# Design review: a minibinder against a DUF2946 domain-containing protein

The binder covers a mixed surface on its target, a DUF2946 domain-containing protein. Loops bearing tryptophans, prolines and aspartates adjoin hydrophobic strand residues, while helices contribute leucines, a phenylalanine and several basic side chains. None of the designs reviewed here has been made or tested; both structures and outcomes are computed.

Target sequence: MDDLVRQAMAKWPNVPDCYGWLGLDARGNWWMRDDRAQAAGAFDSGLPGARGSLLKHEKLIDFIQRNYASDARGCWYFQNGPQRVFVELEATPWIWRLQAPAPAQAQAPAQAQAQAQDAPSAGPLPQVSVHAHTGTPAEWRSCLLDETGRLYLHTTLGLGLVHTQDMTVAADWVEAGRWQPEAVLAAELPARYGFVRSPADFART

Starting binder, 70 residues: SEEEELYSLLEGIDFILKNKDKLDEEDLELMDYLFSRASKLLSKEEFSSEIRYYHMILFMSYIVYREEQQ

In silico complex, binder last:
Amino acid sequence: MDDLVRQAMAKWPNVPDCYGWLGLDARGNWWMRDDRAQAAGAFDSGLPGARGSLLKHEKLIDFIQRNYASDARGCWYFQNGPQRVFVELEATPWIWRLQAPAPAQAQAPAQAQAQAQDAPSAGPLPQVSVHAHTGTPAEWRSCLLDETGRLYLHTTLGLGLVHTQDMTVAADWVEAGRWQPEAVLAAELPARYGFVRSPADFART
Amino acid sequence: SEEEELYSLLEGIDFILKNKDKLDEEDLELMDYLFSRASKLLSKEEFSSEIRYYHMILFMSYIVYREEQQ
């Protein structure tokens, strides 16, 4: 959390929390949800207009992503200075981006080294690289597959959905036996991993 | 009314943010003052979601500005 944000919290300690105005979709995109959007339906309802407006401002997105945290209830929020802006989640608090390891022939320090040496170097097997939608690196621990074909990783940062564009990388890793997904129901995940998909609905109850 | 007062404070903030490329130290002190008064009202009264949304947008803009100045 940024130092300027911490200073603002001290200056203005009594600004009320905000619910329903921010959403995170299954592709890691952020959405602003005014009254019209919220009246149209829940963030993940699929109803026309319920998503709100896609946030495209790069500096604002970076600011949101640096100040993204959860509370003891498992509700995720953006700390907007003194103000917590709770996030409506389509799926999970984290969206994973995967980068395949270099092919074995490209992994050898490079073609120039292969020309200079006879013996192959014995090193650790290449690992898939995992980063959150925020850019933060994460280390995977287990893999889950839900009833709709969505793949999740439990990591050092918590639970996240694998981005749809990276499913080819993920599928290759599963087929190679490197990941052995546990079958789950999507509805089980919030309670099992301690997060809340709709803090707005949770606050109403 | 408290809603008219809050709206006037937020319009003042909005004007400063829209009309200056750089905020000097006096401007930052004025911004802090205006936000402090707005926060006080928001802590004590119920307001429409429209004005609360406007307040949120202005905080985002101000904090992003401050981050860019380091």

The binder's second helix lies along target residues K11, W12 and N14. Its third helix runs from target W21 and D35, past N80, to the target's L4, K59 and F63. Each candidate is made from the best design so far, the incumbent, and compared with it. Mutations carry forward only when a candidate becomes the incumbent.

## The third helix against target W21 and F63

Given Y53W, predicted binding is essentially unaltered. The binder's tyrosine rests against target W21, M32 and D34, and the larger tryptophan also reaches R33. Elsewhere, binder Q70 meets target L4, while binder M60 loses target M32. These shifts bring no clear benefit, and the starting design stays.

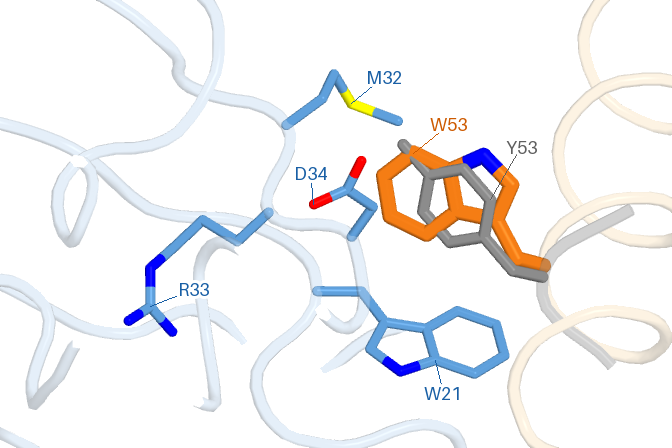
Binder Y53W beside target W21, M32, R33 and D34, with the old side chain gray, the new one orange and target residues blue. In every panel, a dashed line is a polar contact in that particular model; only those that persist from model to model count as bonds in the text.

I63L against the incumbent: a large advantage to the candidate in predicted binding. Isoleucine touches target F63, whereas leucine touches both F63 and L4. Binder D32 also settles against target K11. The two side chains are the same size, so moving the branch away from the backbone probably improves the fit; leucine also tends to suit helices better. This candidate becomes the incumbent.

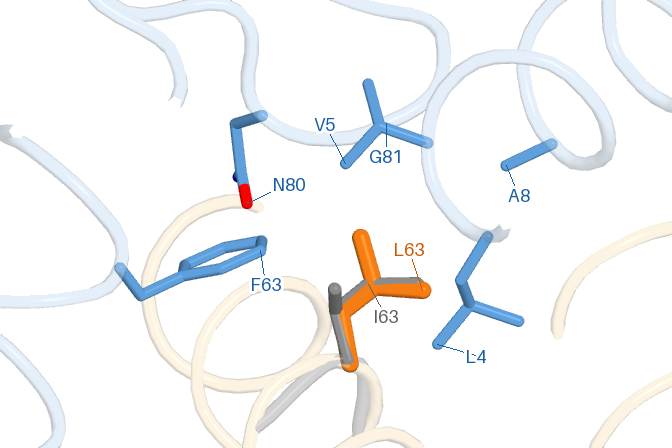
Binder I63L among target L4, V5, A8, F63, N80 and G81.

Introduce R52E and what you get is a steep decline in predicted binding. Either side chain lies against target W21, so the contacts alone do not explain it. Charge may: the arginine hydrogen-bonds to the backbone of target D17 in the starting design, and a glutamate near that aspartate could be repelled. The binder keeps R52.

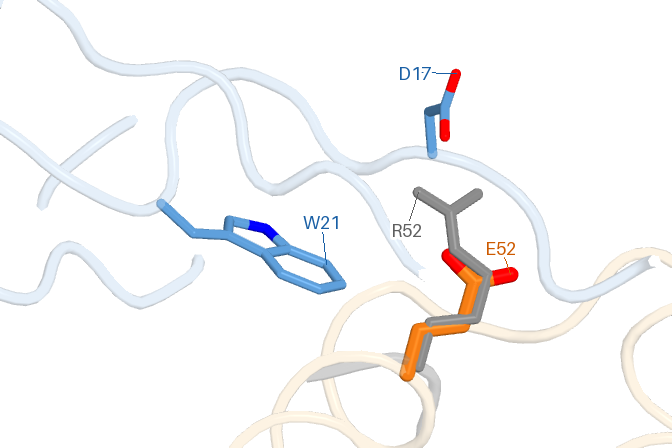
Binder R52E with target D17 and W21.

## The loop around target W12, with flanking sites

Should S36F and Y53W be adopted together, the target is expected to be held more tightly. Binder position 36 trades a hydrogen bond to target W12 for nonpolar contact with W12 and P13, and binder W53 again adds target R33. Binder D32 gains a backbone hydrogen bond with target W12, although binder R66 nears the similarly charged target K11. Covering the loop's rings with phenylalanine is a plausible benefit, but S36F is not tried alone, so the credit belongs to the pair. Both carry forward.

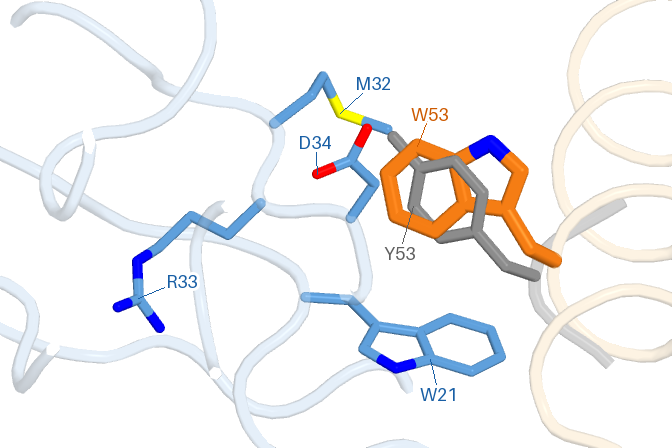
Binder Y53W with target W21, M32, R33 and D34.

The candidate carrying D32E and E68W is predicted to engage the target far less strongly than the incumbent does. Binder E32 preserves the aspartate's salt bridge to target K11 and its contacts with W12. Binder W68 still touches target K59 but cannot pair with its charge. That lost salt bridge is a possible cause, though the longer acid at position 32 could also contribute. Neither mutation is kept.

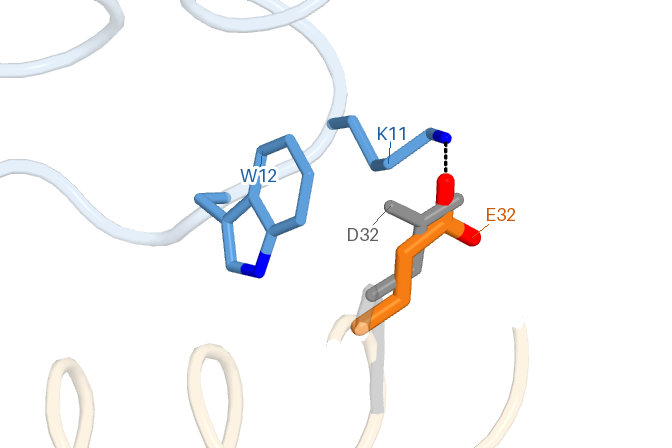
Binder D32E beside target K11 and W12.

After F36M and S43N, the modelled binder holds on about as tightly as the incumbent. Methionine covers target W12 and P13 as phenylalanine does, and binder position 43 only grazes target N14 and P16 with either side chain. This suggests that nonpolar cover at position 36 need not be aromatic. The incumbent stands.

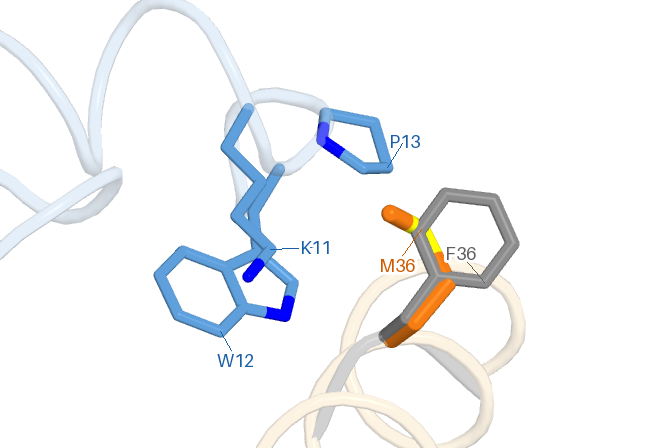
Binder F36M with target K11, W12 and P13.

Given D32A and E50K, expected binding is greatly diminished. The candidate cannot be placed reliably on the target, so its contacts are unknown. Alanine removes the charge that pairs with target K11, while lysine reverses a charge at the fringe of target D35. Their effects cannot be separated, and both are dropped.

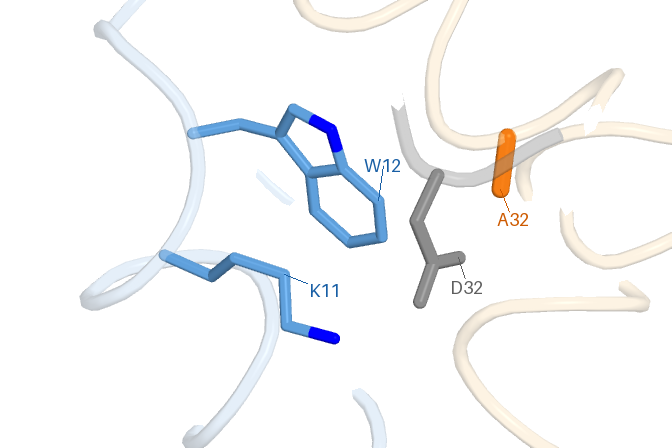
Binder D32A, laid onto the earlier design's pose, with target K11 and W12.

F36W with L42K against the incumbent: a large predicted advantage to the incumbent. Here too, no dependable bound arrangement emerges. In the incumbent, binder F36 covers target W12 and P13, and binder L42 meets target V15. Tryptophan might crowd the loop, or lysine might sit poorly against valine. Neither carries forward.

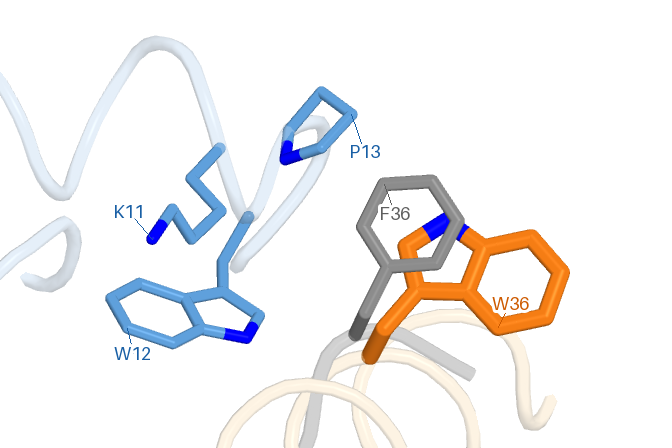
Binder F36W with target K11, W12 and P13.

## The binder's C-terminal turns and the target's helices

Introduce E67K and there is no appreciable shift in computed binding. The binder's glutamate forms a salt bridge with target R66 but sits near the acidic target D2. Lysine inverts this, pairing with D2 and facing a like charge in R66, and it leaves target L4 and F63. The electrostatic changes may roughly cancel. E67 stays.

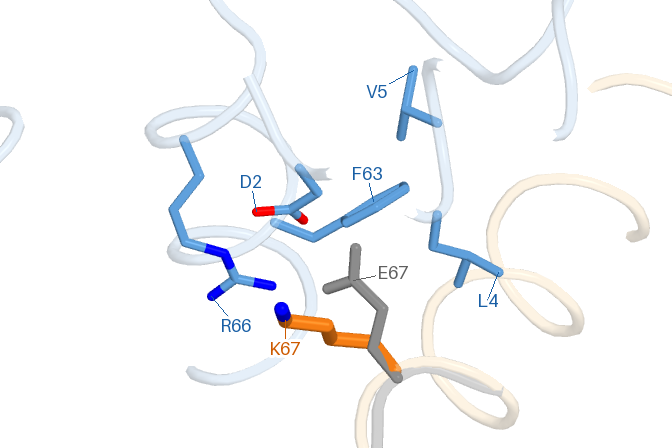
Binder E67K among target D2, L4, V5, F63 and R66.

Should V64T be adopted, the predicted hold on the target weakens. Valine lies against target L60 and F63; threonine keeps L60 but exchanges F63 for target K59. Binder E67 also loses target F63 and its salt bridge to target R66. Since valine and threonine have similar shapes, the hydroxyl probably suits this hydrophobic patch poorly. V64 is retained.

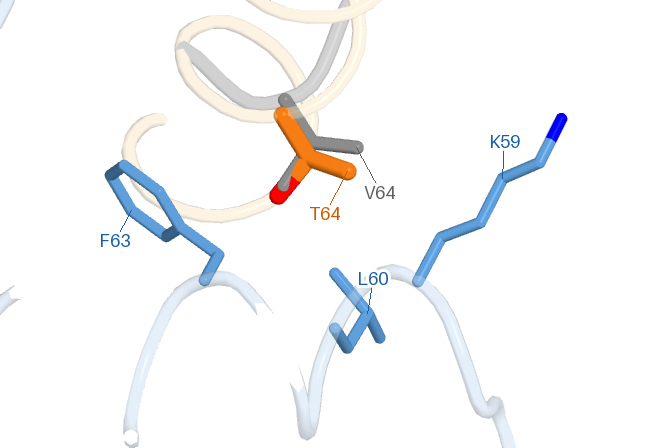
Binder V64T with target K59, L60 and F63.

## Around target W12, P13 and P82

The F59M candidate is predicted to engage the target more strongly than the incumbent does. Methionine keeps the phenylalanine's contacts with target W12 and P82 and adds N80. Its neighbors gain too: binder M60 makes a backbone hydrogen bond with target N80, binder Y62 reaches target W12, and binder M56 exchanges target M32 for V85. A slimmer, flexible side chain may let the helix seat better. This is the new incumbent.

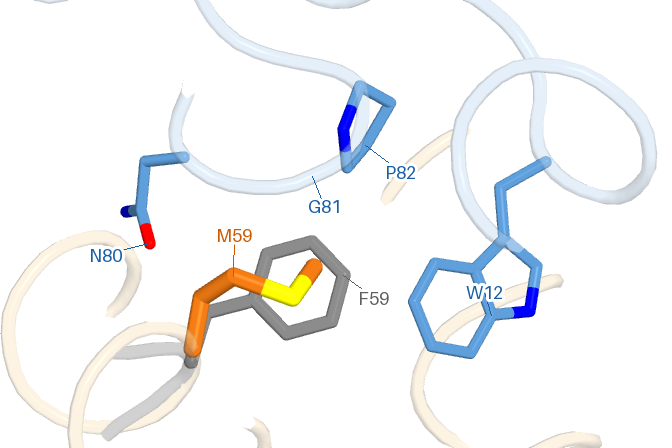
Binder F59M with target W12, N80, G81 and P82.

After D32L, the binder is expected to hold on more loosely. Leucine still touches target W12 but gives up the backbone hydrogen bond there and the salt bridge to target K11. Binder S39, K40 and S43 gain contact with the loop, while binder F36 loses target P13, and binder M59 and Y62 lose target W12. The aspartate seems to help align the binder on this loop, and it stays.

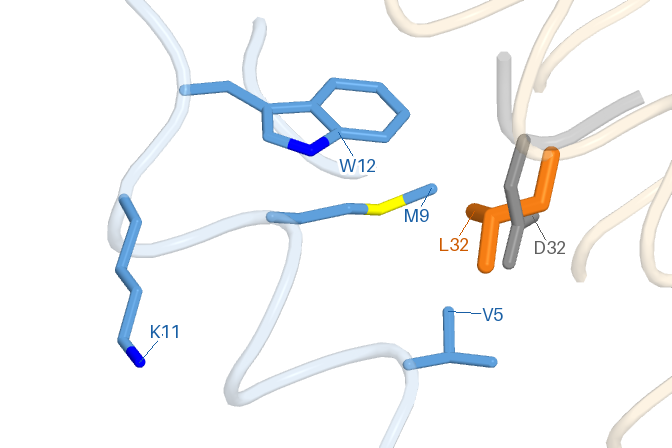
Binder D32L among target V5, M9, K11 and W12.

Given K40R, modelled binding is about the same. Lysine and arginine both merely brush target P13, and a new contact between binder H55 and target V15 brings no evident benefit. A swap that preserves charge at the margin probably has little to act on. The incumbent is unchanged.

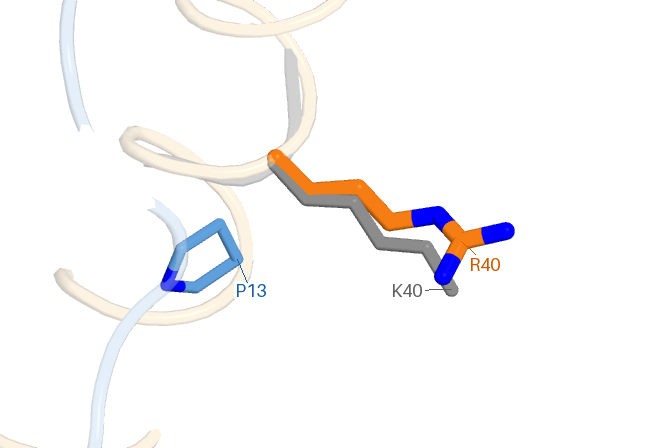
Binder K40R beside target P13.

M59F with Y62M against the incumbent: predicted binding favors the incumbent by a wide margin. The restored phenylalanine loses target N80, while binder M62 still touches target W12. Binder L63 loses target L4, although binder K40 and M60 gain target P13 and F63, respectively. Undoing F59M probably accounts for some of the decline, and the share due to Y62M is unknown. Both are discarded.

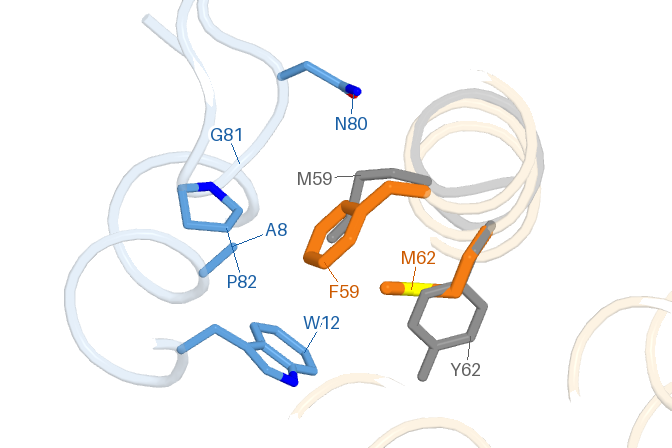
Binder M59F and Y62M with target A8, W12, N80, G81 and P82.

## The charged rim and the target's N80 loop

Introduce E67A and what you get is no real change in predicted binding. Alanine keeps target F63, gives up target D2 and L4, and removes the like-charge encounter with D2. Binder H55, M56 and V64 pick up target V15, M32 and K59, respectively. The long acidic side chain appears dispensable, but with no gain the incumbent stays.

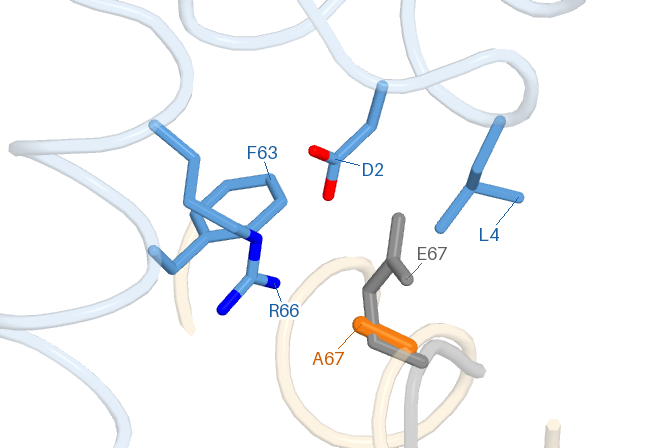
Binder E67A with target D2, L4, F63 and R66.

Should M59K be adopted, the target is predicted to be held far more weakly. The binder's methionine sits among target W12, N80 and P82, whereas the lysine candidate has no trustworthy placement from which to read contacts. Both side chains are long and flexible, so the likely cost is burying a charge against largely nonpolar groups. M59 is kept.

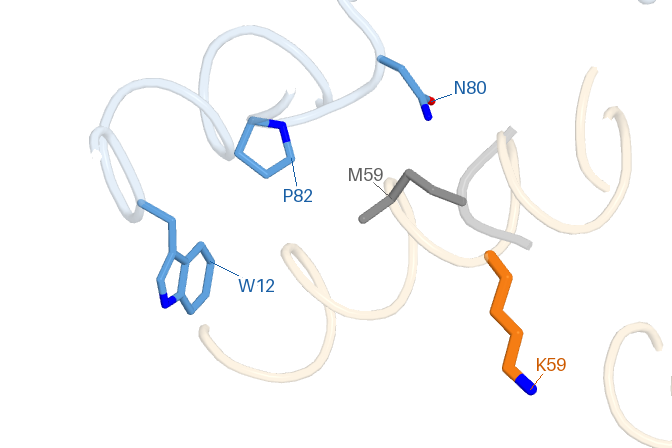
Binder M59K with target W12, N80 and P82.

The E68D candidate is computed to engage the target about as strongly as the incumbent does. Aspartate is shorter than glutamate, yet it maintains both the contact and the salt bridge with target K59, whose flexibility may absorb the difference. E68 remains.

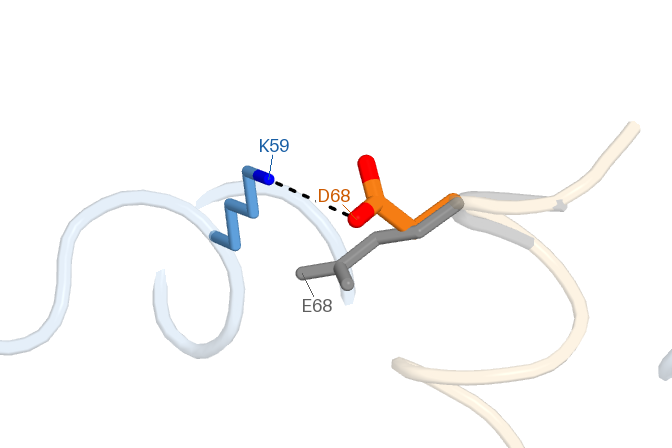
Binder E68D beside target K59.

After E67K, now in a binder carrying M59, the predicted hold is about as tight as the incumbent's. Lysine again pairs with target D2, approaches the positive target R66 and leaves target L4 and F63. Binder M56 regains target M32. Either charge at position 67 has an unfavorable neighbor, which may be why neither prevails. The mutation is not adopted.

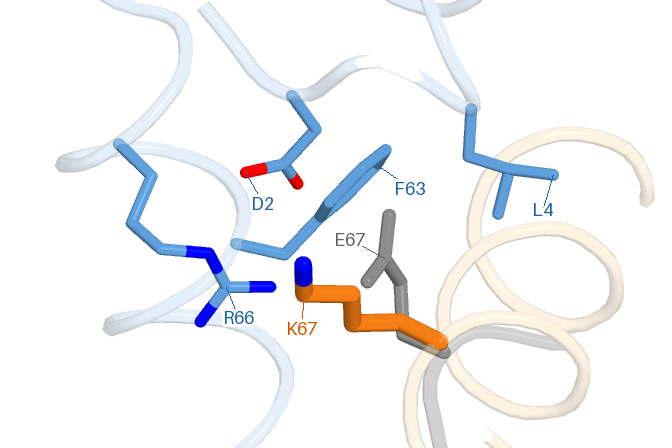
Binder E67K among target D2, L4, F63 and R66.

## The interface as a whole

The best design carries S36F, Y53W, F59M and I63L. Its predicted binding is far better than that of the starting design, and its interface is modelled with confidence.

Final binder sequence: SEEEELYSLLEGIDFILKNKDKLDEEDLELMDYLFFRASKLLSKEEFSSEIRWYHMILMMSYLVYREEQQ

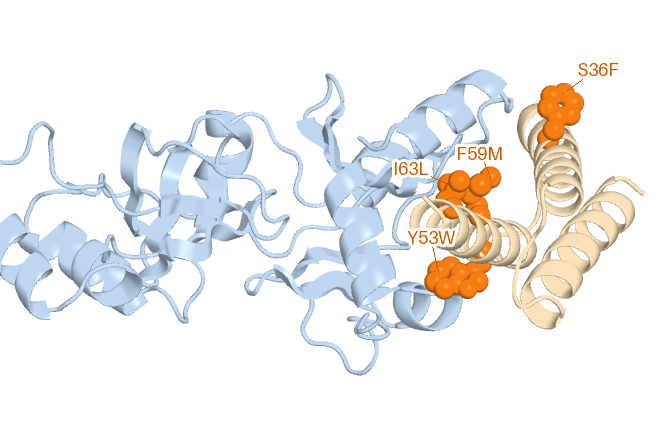
The final complex, with the target pale blue, the binder pale orange and side chains that differ from the start as orange spheres.

The predictions favor a closely fitted hydrophobic face on the binder's third helix. The clearest preferences are leucine at position 63 against target L4 and F63, methionine at 59 among target W12, N80 and P82, and valine over threonine at 64. Binder M56 and M60 make backbone hydrogen bonds with target N80, though neither is varied. Binder F36 and W53 are favored as a pair, covering the target's W12 and W21 regions, and methionine appears tolerable at 36.

Around that face, the predictions favor keeping binder D32 opposite target K11 and binder R52 near target D17. Either acid serves at binder position 68, opposite target K59. Binder position 67 accepts glutamate, lysine or alanine, and the marginal positions 40 and 43 appear to tolerate conservative changes.

The binder mutations to avoid are lysine at 59, threonine at 64, glutamate at 52 and leucine at 32. The pairs D32E with E68W, D32A with E50K, F36W with L42K, and M59F with Y62M are also strongly disfavored in the predictions, though the blame within each pair remains unresolved.